# Nanobody designs against a bacterial CopG family transcriptional regulator

The target, a bacterial CopG family transcriptional regulator: MATTTKRTRFSRRLPDHVTDELVNVLSESKVFGFNDLFERVFENLKVRNAVSGGEEMLRLRAYEKLQNLVTRGLVEKLGKEYKGTARVKEASSEYAAAQEEAAS

The starting nanobody, numbered sequentially along its chain: QVQLVESGGGLVQAGGTLKLSCAASGSISDFGILAWYRQAPGKQRELVASIFEDGGTSYADSVKGRFTISKDNAENTLYLRMNSLKPEDTAVYYCKAILFGSDGTKGYWGQGTQVTVSS

Backbone model:
């Protein structure tokens, strides 16, 4: 059976750093409340100089992206907490590979 | 379909206080995000404050310490208490609600209420 490959139409500087960091943090196979999850994502984005706009807008965007990941089946919602599935780890590996390629 | 109706706007002198209300026609307990936005003449609409499903809140820097967002799930009402008002706070204030469901994300806007702060 042929594997369907998603094509990225944009450059390797894709703008969705928020989703990428959500995926990265959630790949740890831990359960997170949203506030703790956001603090981890925010710190990671600051380290990478990838913060744009104010923290309040970023928090709103992160929550919206997180709900999208839940709808897509990458993240499991357990009451008001969240846990990444095996599928989120695959997405995290793709992001890490793309970052290494851009750096070389 | 959810309807949102703002009230509590008006004319107030600088340094004054107003409390805005946003009444929803349905339960607000299921909304993932409830927020207040504002739009001053000639400016783009901007986020003022948000309250999340878990009770967490967030504020724009320009209003931190002066404005308080809150909600009452039993009354299906979102609030914005505005203290120490400045002429720069003059704007139409809008309530927004976002529902995240299996059918996708749905956003609802109120019609807005005018706040005018005179010097």
């Amino acid at each position: 059976m042929a594997t369907t490959t998603k094509r990225t139409r944009f450059s390797r500087r894709l703008p969705d750093h928020v989703t990428d960091e959500l995926v990265n943090v959630l790949s740890e196979s831990k359960v997170f409340g949203f506030n703790d999850l956001f603090e981890r994502v925010f710190e990671n984005l600051k380290v990478r100089n990838a913060v744009s706009g104010g923290e309040e807008m970023l928090r709103l965007r992160a929550y919206e992206k997180l709900q999208n990941l839940v709808t897509r089946g990458l993240v499991e919602k357990l009451g008001k907490e969240y846990k990444g599935t095996a599928r989120v780890k695959e997405a995290s590996s793709e992001y890490a590979a793309a970052q290494e390629e851009a750096a070389s | 379909q959810v309807q949102l109706v703002e009230s509590g706007g008006g004319l107030v002198q600088a340094g004054g206080t107003l409390k805005l209300s946003c009444a929803a026609s349905g339960s607000i307990s299921d909304f993932g995000i409830l927020a207040w936005y504002r739009q001053a003449p000639g400016k783009q609409r901007e986020l003022v404050a948000s309250i999340f499903e878990d009770g967490g809140t967030s504020y724009a820097d320009s209003v931190k310490g002066r404005f308080t967002i809150s909600k009452d799930n039993a009354e299906n009402t979102l609030y914005l208490r505005m203290n120490s008002l400045k002429p720069e706070d003059t704007a139409v204030y809008y309530c927004k609600a976002i529902l995240f469901g299996s059918d996708g994300t749905k956003g609802y806007w109120g019609q807005g209420t005018q706040v005018t702060v005179s010097s």

All structures and outcomes here are computed predictions, and none rests on a binding measurement.

## 1. Gly32Thr and Phe52Asn

The binder's Gly32, in CDR1, grazes target Tyr63, while its Phe52, in CDR2, rests against target Arg59, Leu60 and Tyr63. I'd call this pair a heavy loser for predicted binding, relative to the starting design. No reliable complex emerges. A small amide probably covers this helical surface poorly, though either mutation could be responsible.

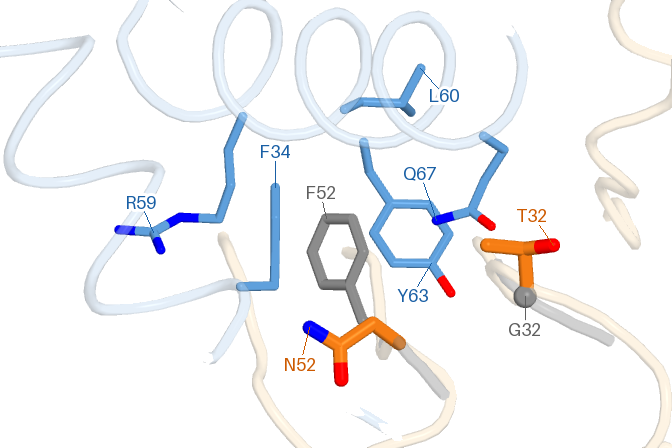
Phe52Asn and Gly32Thr, laid onto the earlier pose near target Arg59, Leu60 and Tyr63, with old side chains gray, new ones orange and target residues blue. The close-ups each come from a single predicted structure, whose polar contacts are dashed; the text goes by what most predictions agree on, which may be fewer bonds.

## 2. Gly32Ala and Gly101Ala

The binder's Gly32 and its CDR3 Gly101 only brush the target, at Tyr63 and Thr71 respectively. If both become alanine, the predicted verdict for binding is severe impairment. The binder has no dependable placement, and such faint original contacts do not explain why.

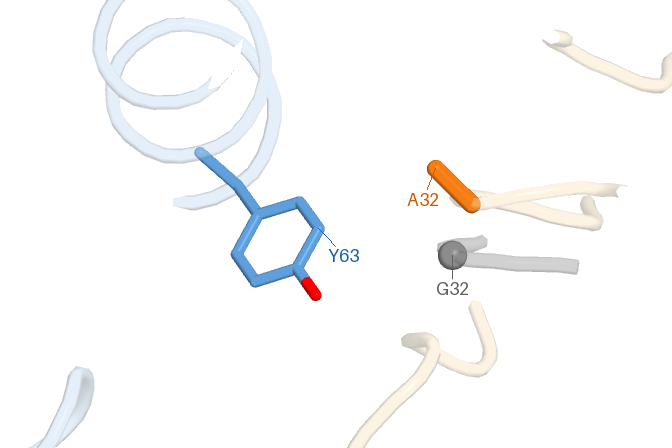
Gly32Ala beside target Tyr63.

## 3. Gly32Arg

A long, positive side chain replaces the binder glycine that skims target Tyr63. The Gly32Arg variant is predicted to bind far less avidly than the running best, still the starting design. Its position on the target is unresolved. Arginine alone causes the loss, but whether through charge, shape or loop conformation is unclear.

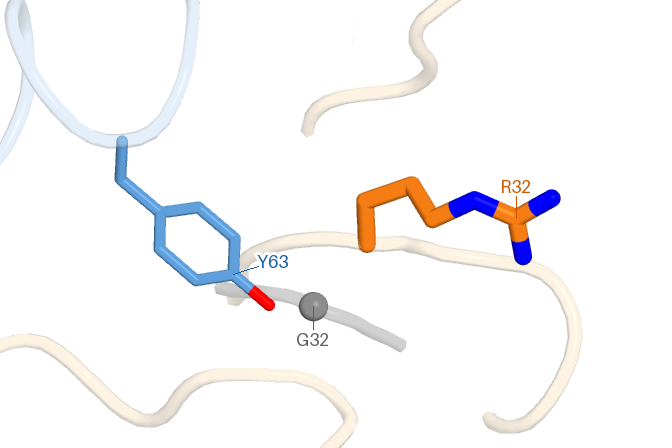
Gly32Arg next to target Tyr63.

## 4. Gly32Ile, Ser58Gly and Tyr59Lys

All three binder positions make light contact: Gly32 with target Tyr63, Ser58 with target Glu56 and Arg59, and Tyr59 with target Glu56. Once these mutations are introduced, the modelled interaction persists essentially unaltered, and they are not kept.

The binder's Lys59 hydrogen-bonds through its backbone to target Glu56, and its Asp54 meets target Tyr63. Binder Phe100 trades target Tyr63 and Glu64 for Asn68 and Thr71, so gains and losses may cancel. Ile32 fits with only glancing contact, which argues against simple crowding at binder position 32.

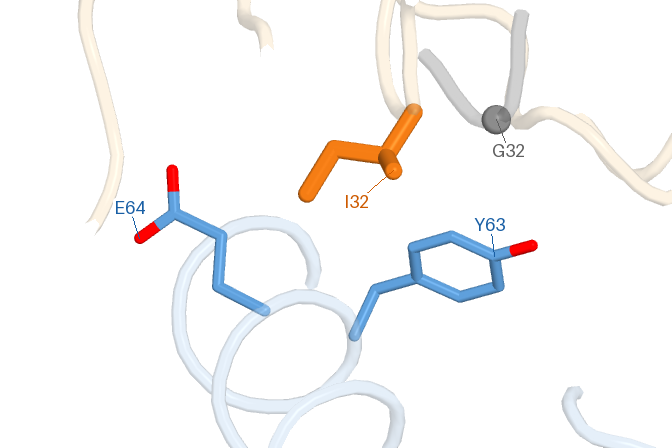
Gly32Ile near target Tyr63 and Glu64.

## 5. Gly32Ser, Ser58Asn and Gly101Pro

The binder's Gly32 lightly touches target Tyr63, its Ser58 target Glu56 and Arg59, and its Gly101 target Thr71. The modelled interface after these mutations is plausibly as stable as before, so the running best stands.

Binder Asn58 settles against target Glu56 and Arg59 and hydrogen-bonds to the Glu56 backbone. CDR3 adds hydrogen bonds to target Asn68 and Thr71, but binder Phe100 leaves target Tyr63. That loss may offset the polar gains.

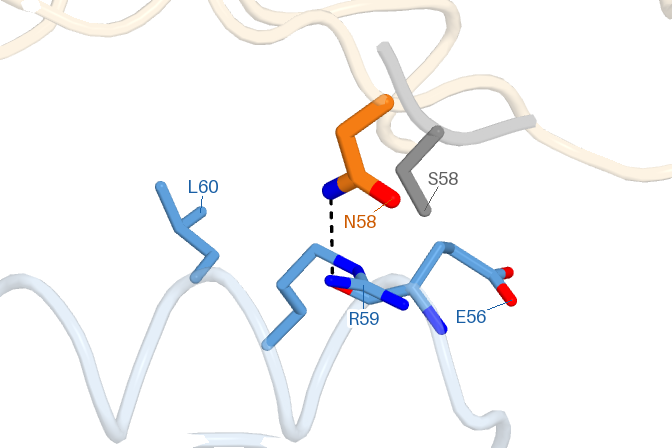
Ser58Asn with target Glu56, Arg59 and Leu60.

## 6. Ser58Ile, Tyr59Trp and Phe100Met

The binder's Ser58 and Tyr59 skim target Glu56, and its Phe100, in CDR3, lies against target Tyr63, Glu64 and Gln67. What happens to predicted binding with these mutations is that it falls sharply. No convincing arrangement is found. Losing the Phe100 ring is a plausible cause, but the bulkier CDR2 residues may contribute.

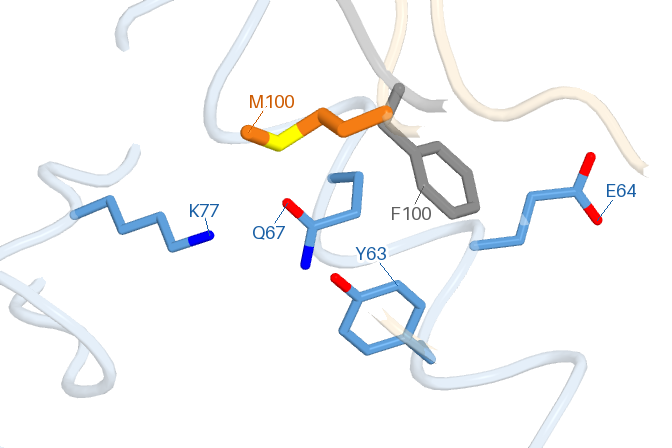
Phe100Met near target Tyr63, Glu64, Gln67 and Lys77.

## 7. Gly32Leu, Ile33Leu and Phe52Tyr

These binder positions surround target Tyr63. Gly32 brushes it, Ile33 contacts it along with target Leu60 and Glu64, and Phe52 along with target Arg59 and Leu60. I'd call the combination a major loser for predicted binding. The complex is too uncertain to read, and this design cannot separate the three mutations.

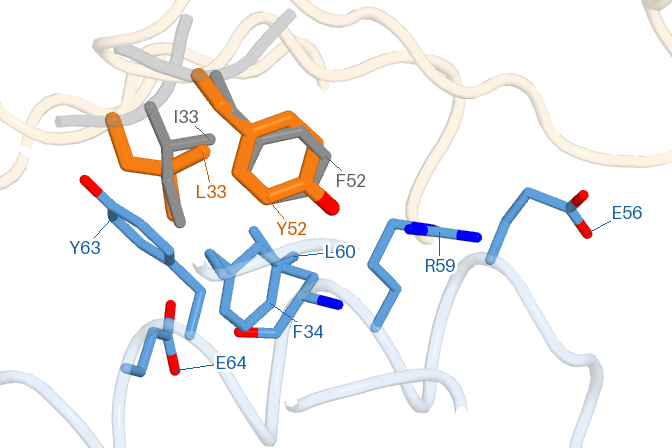
Phe52Tyr and Ile33Leu around target Arg59, Leu60, Tyr63 and Glu64.

## 8. Ile33Val

This mutation trims a methyl group from the CDR1 residue that presses against target Leu60, Tyr63 and Glu64. If Ile33Val is introduced, the predicted verdict for binding is a large improvement, and it becomes the running best.

Binder Val33 keeps target Leu60 and Tyr63 but no longer reaches Glu64. It probably preserves the useful hydrophobic contact while letting the surfaces seat better, without nonpolar bulk against a carboxylate.

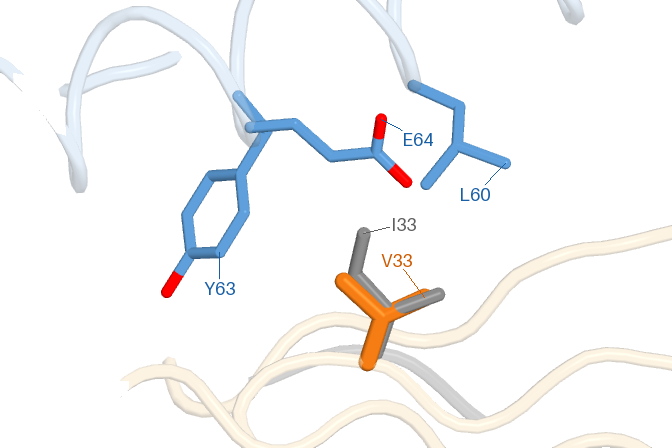
Ile33Val with target Leu60, Tyr63 and Glu64.

## 9. Phe52Gln

In the Val33 background, the binder's Phe52 contacts target Phe34 as well as Arg59, Leu60 and Tyr63. The Phe52Gln variant is expected to bind much less avidly than the running best. No trustworthy binding mode remains. A flexible amide presumably cannot replace a flat ring among these aromatic and aliphatic groups, which also fits the asparagine in design 1.

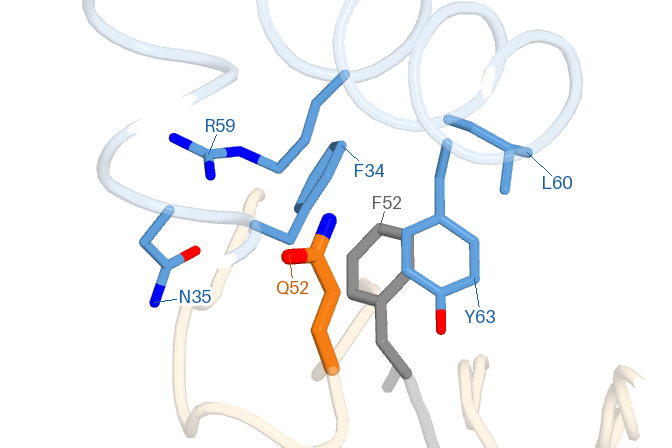
Phe52Gln among target Phe34, Arg59, Leu60 and Tyr63.

## 10. Phe100Asn and Ser102Thr

The binder's Phe100 spans target Tyr63, Glu64 and Gln67, while its Ser102 grazes target Thr71. Once both mutations are introduced, the predicted interaction weakens.

Binder Asn100 hydrogen-bonds to target Tyr63, and binder Thr102 brushes target Gln67. CDR2 gains hydrogen bonds to target Tyr82 and the Asn35 backbone, while binder Ala60 loses target Glu56. The new polar contacts seem insufficient to replace the ring's broad packing.

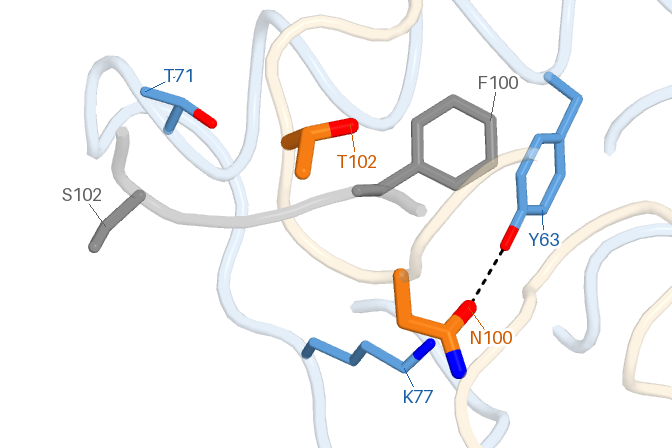
Phe100Asn and Ser102Thr near target Tyr63, Thr71 and Lys77, with the old binder laid onto the new pose.

## 11. Phe100Leu

A branched aliphatic group replaces the binder ring that covers target Tyr63, Glu64 and Gln67. The modelled interface after Phe100Leu is plausibly much less stable.

Binder Leu100 only skims target Tyr63 and Lys77, although binder Ser58 sits more closely against target Glu56. This isolated mutation suggests that hydrophobicity is not enough at position 100, and that the ring's reach and flat shape matter.

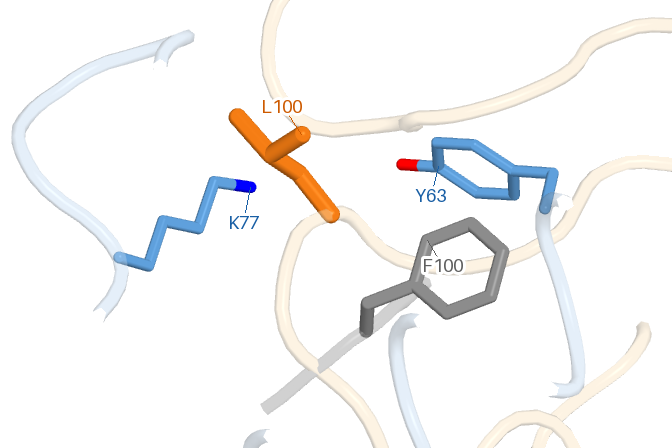
Phe100Leu near target Tyr63 and Lys77, with the old binder laid onto the new pose.

## 12. Phe100Met and Ser102Thr

Again the changes fall on binder Phe100, against target Tyr63, Glu64 and Gln67, and binder Ser102, at the edge of target Thr71. What happens to computed binding with this pair is that it drops steeply.

Binder Met100 just grazes target Tyr63, and binder Thr102 makes no consistent contact. Binder Glu53 gains contacts with target Tyr63 and Tyr82, apparently too little to compensate. Design 10 differs only at position 100, so asparagine's hydrogen bond may explain its milder loss.

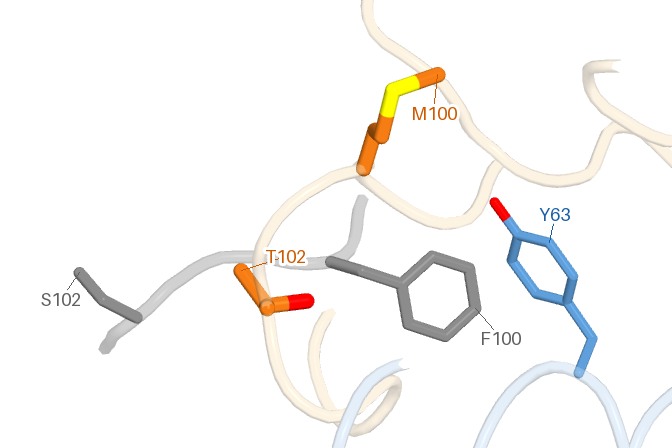
Phe100Met and Ser102Thr by target Tyr63, with the old binder laid onto the new pose.

## 13. Val33Leu

The binder's Val33 nestles against target Leu60 and Tyr63, and leucine is longer and branches farther from the backbone. I'd call Val33Leu a decisive loser for predicted binding. The model cannot place the binder reliably. The space probably suits a compact side chain, and leucine here may also have hurt design 7.

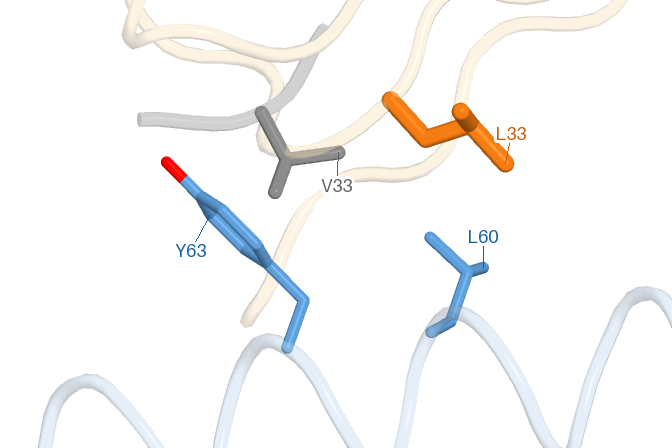
Val33Leu beside target Leu60 and Tyr63.

## 14. Val33Ala

This mutation removes the branches with which binder Val33 meets target Leu60 and Tyr63. If Val33Ala is introduced, the predicted verdict for binding is impairment.

Binder Ala33 retains only a faint touch on target Leu60, which binder Ile98 now contacts. The site appears to have a size optimum: alanine underfills it, isoleucine is somewhat large, and leucine has the least suitable shape.

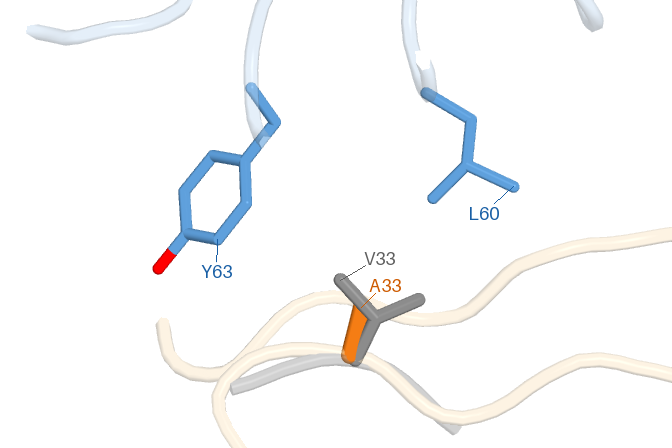
Val33Ala beside target Leu60 and Tyr63.

## 15. Phe52Tyr and Glu53Asp

The binder's Phe52 lies among target Phe34, Arg59, Leu60 and Tyr63, and its Glu53 forms a salt bridge with target Lys77. The double variant is predicted to bind more avidly than the running best, and replaces it.

Binder Tyr52 keeps the ring contacts and adds a hydrogen bond to the target's Leu60 backbone. Binder Asp53 keeps the salt bridge and hydrogen-bonds to target Tyr63, while binder Ser58 closes on target Glu56. Both mutations plausibly add polar bonding without sacrificing existing contacts, but neither can be credited alone.

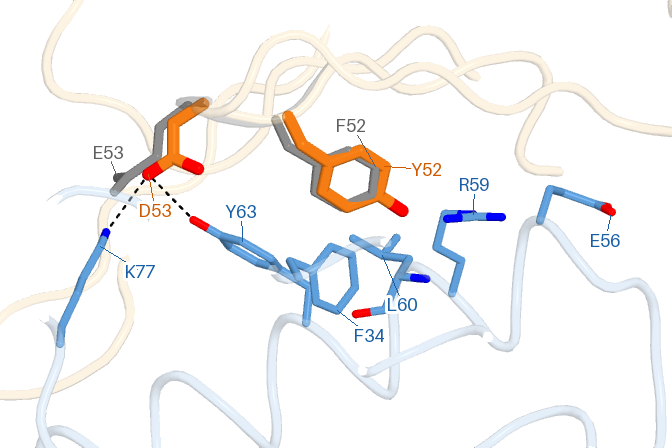
Phe52Tyr and Glu53Asp with target Phe34, Leu60, Tyr63 and Lys77.

## 16. Tyr52Phe, Phe100Lys and Gly101Gln

The binder's Tyr52 hydrogen-bonds to the target's Leu60 backbone, its Phe100 covers target Tyr63, Glu64 and Gln67, and its Gly101 skims target Thr71. Once these mutations are introduced, the predicted interaction weakens greatly.

Binder Phe52 keeps its packing but loses the hydrogen bond. Binder Lys100 forms no salt bridge with target Glu64 and merely brushes the like-charged target Lys77, as does binder Gln101. Given design 11, losing the Phe100 ring is the likeliest main cause.

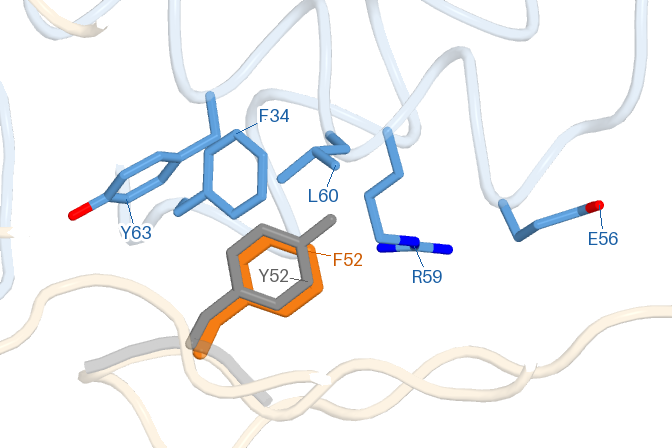
Tyr52Phe among target Phe34, Arg59, Leu60 and Tyr63.

## 17. Val33Ala and Ser58Gln

The binder's Val33 contacts target Leu60 and Tyr63, and its Ser58 sits against target Glu56. The modelled interface after this pair is plausibly far less stable, with no well-defined complex. Alanine's underfilling probably contributes. The loss exceeds that in design 14, hinting that glutamine is too long for position 58, although the backgrounds differ.

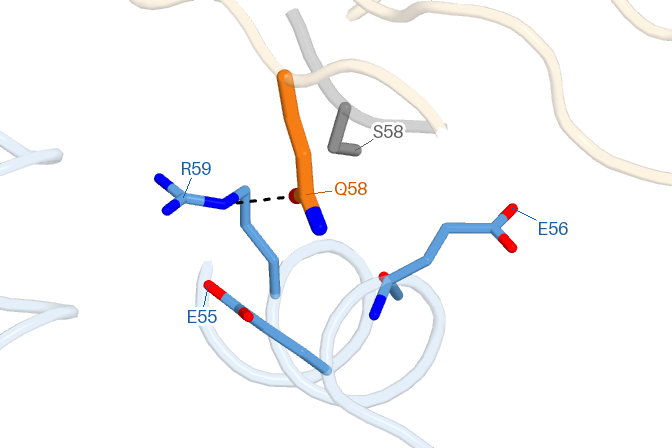
Ser58Gln near target Glu55, Glu56 and Arg59.

## 18. Gly56Ser, Ser58Ala and Thr105Gln

The binder's Gly56 in CDR2 and Thr105 in CDR3 make no lasting target contact, while its Ser58 rests on target Glu56. What happens to predicted binding with these mutations is that it goes up, giving a new running best.

Binder Ser56 meets target Asn35, and binder Ala58 keeps target Glu56. Binder Gln105 reaches target Glu64, where its amide can donate a hydrogen bond to the carboxylate. Binder Asp53 also settles against target Tyr63, while binder Asp54 contacts target Phe34 and hydrogen-bonds to the Asn35 backbone. The gain probably comes from extending the edges around an intact core, though individual shares are unknown.

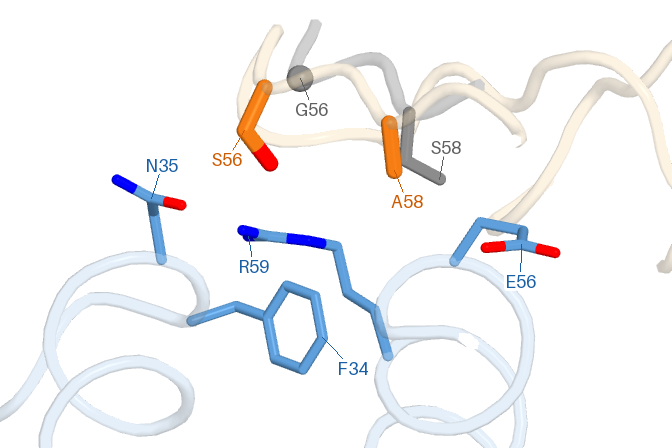
Ser58Ala and Gly56Ser with target Phe34, Asn35, Glu56 and Arg59.

## 19. Tyr52Phe, Asp53Glu and Ser56Gly

These mutations restore three starting residues. Binder Tyr52 hydrogen-bonds to the target's Leu60 backbone, binder Asp53 engages target Tyr63, Lys77 and Lys80, and binder Ser56 touches target Asn35. I'd call the reversion a loser for predicted binding.

Binder Phe52 loses its hydrogen bond, and binder Glu53 holds both target lysines but releases Tyr63. Binder Asp54 and Gly56 lose their contacts around target Phe34 and Asn35, and binder Lys64 loses a salt bridge with target Glu55. A new backbone hydrogen bond from binder Gly101 to target Thr71 seemingly cannot compensate. The result supports the three CDR2 residues as a group.

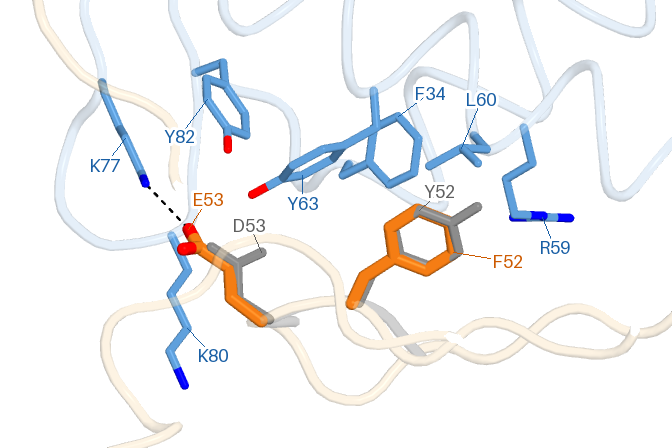
Tyr52Phe and Asp53Glu with target Leu60, Tyr63, Lys77 and Lys80.

## The final design

Design 18 is the best overall, carrying Ile33Val, Phe52Tyr, Glu53Asp, Gly56Ser, Ser58Ala and Thr105Gln. It is predicted to bind far better than the starting design, with a confidently modelled interface.

Its sequence: QVQLVESGGGLVQAGGTLKLSCAASGSISDFGVLAWYRQAPGKQRELVASIYDDGSTAYADSVKGRFTISKDNAENTLYLRMNSLKPEDTAVYYCKAILFGSDGQKGYWGQGTQVTVSS

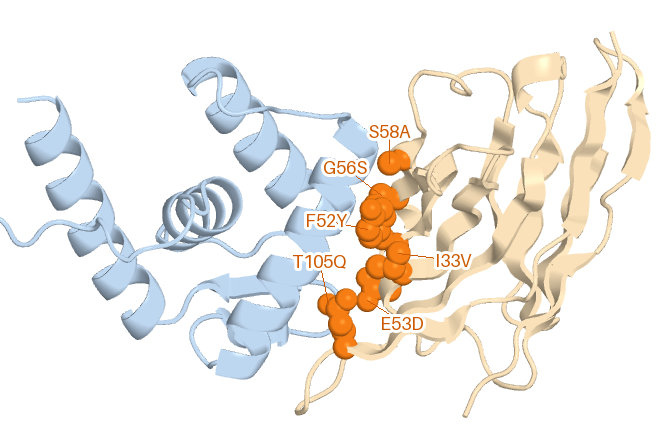
The final complex, with the target pale blue, the binder pale orange and side chains that differ from the start as orange spheres.

## What this target wants from a binder

The predictions favor close hydrophobic coverage of the target helix bearing Leu60 and Tyr63. Binder positions 33, 52 and 100 carry this core, with valine preferred at 33, an aromatic ring at 52 and phenylalanine at 100. Tyrosine at 52, paired with aspartate at 53, adds hydrogen bonds while keeping the salt bridge to target Lys77. The binder's framework Leu47 lies against target Glu56, Met57 and Leu60, but is untested by mutation.

Around that core, the predictions favor binder Ser56 near target Asn35, a small residue at binder position 58 against target Glu56, and binder Gln105 reaching target Glu64. These are supported only in combination.

The predictions disfavor leucine or alanine at binder position 33, amides at 52, arginine at 32 and every tested replacement for Phe100. Other changes at 32 bring no predicted gain, and neither do new hydrogen bonds that come at the cost of aromatic packing against target Tyr63.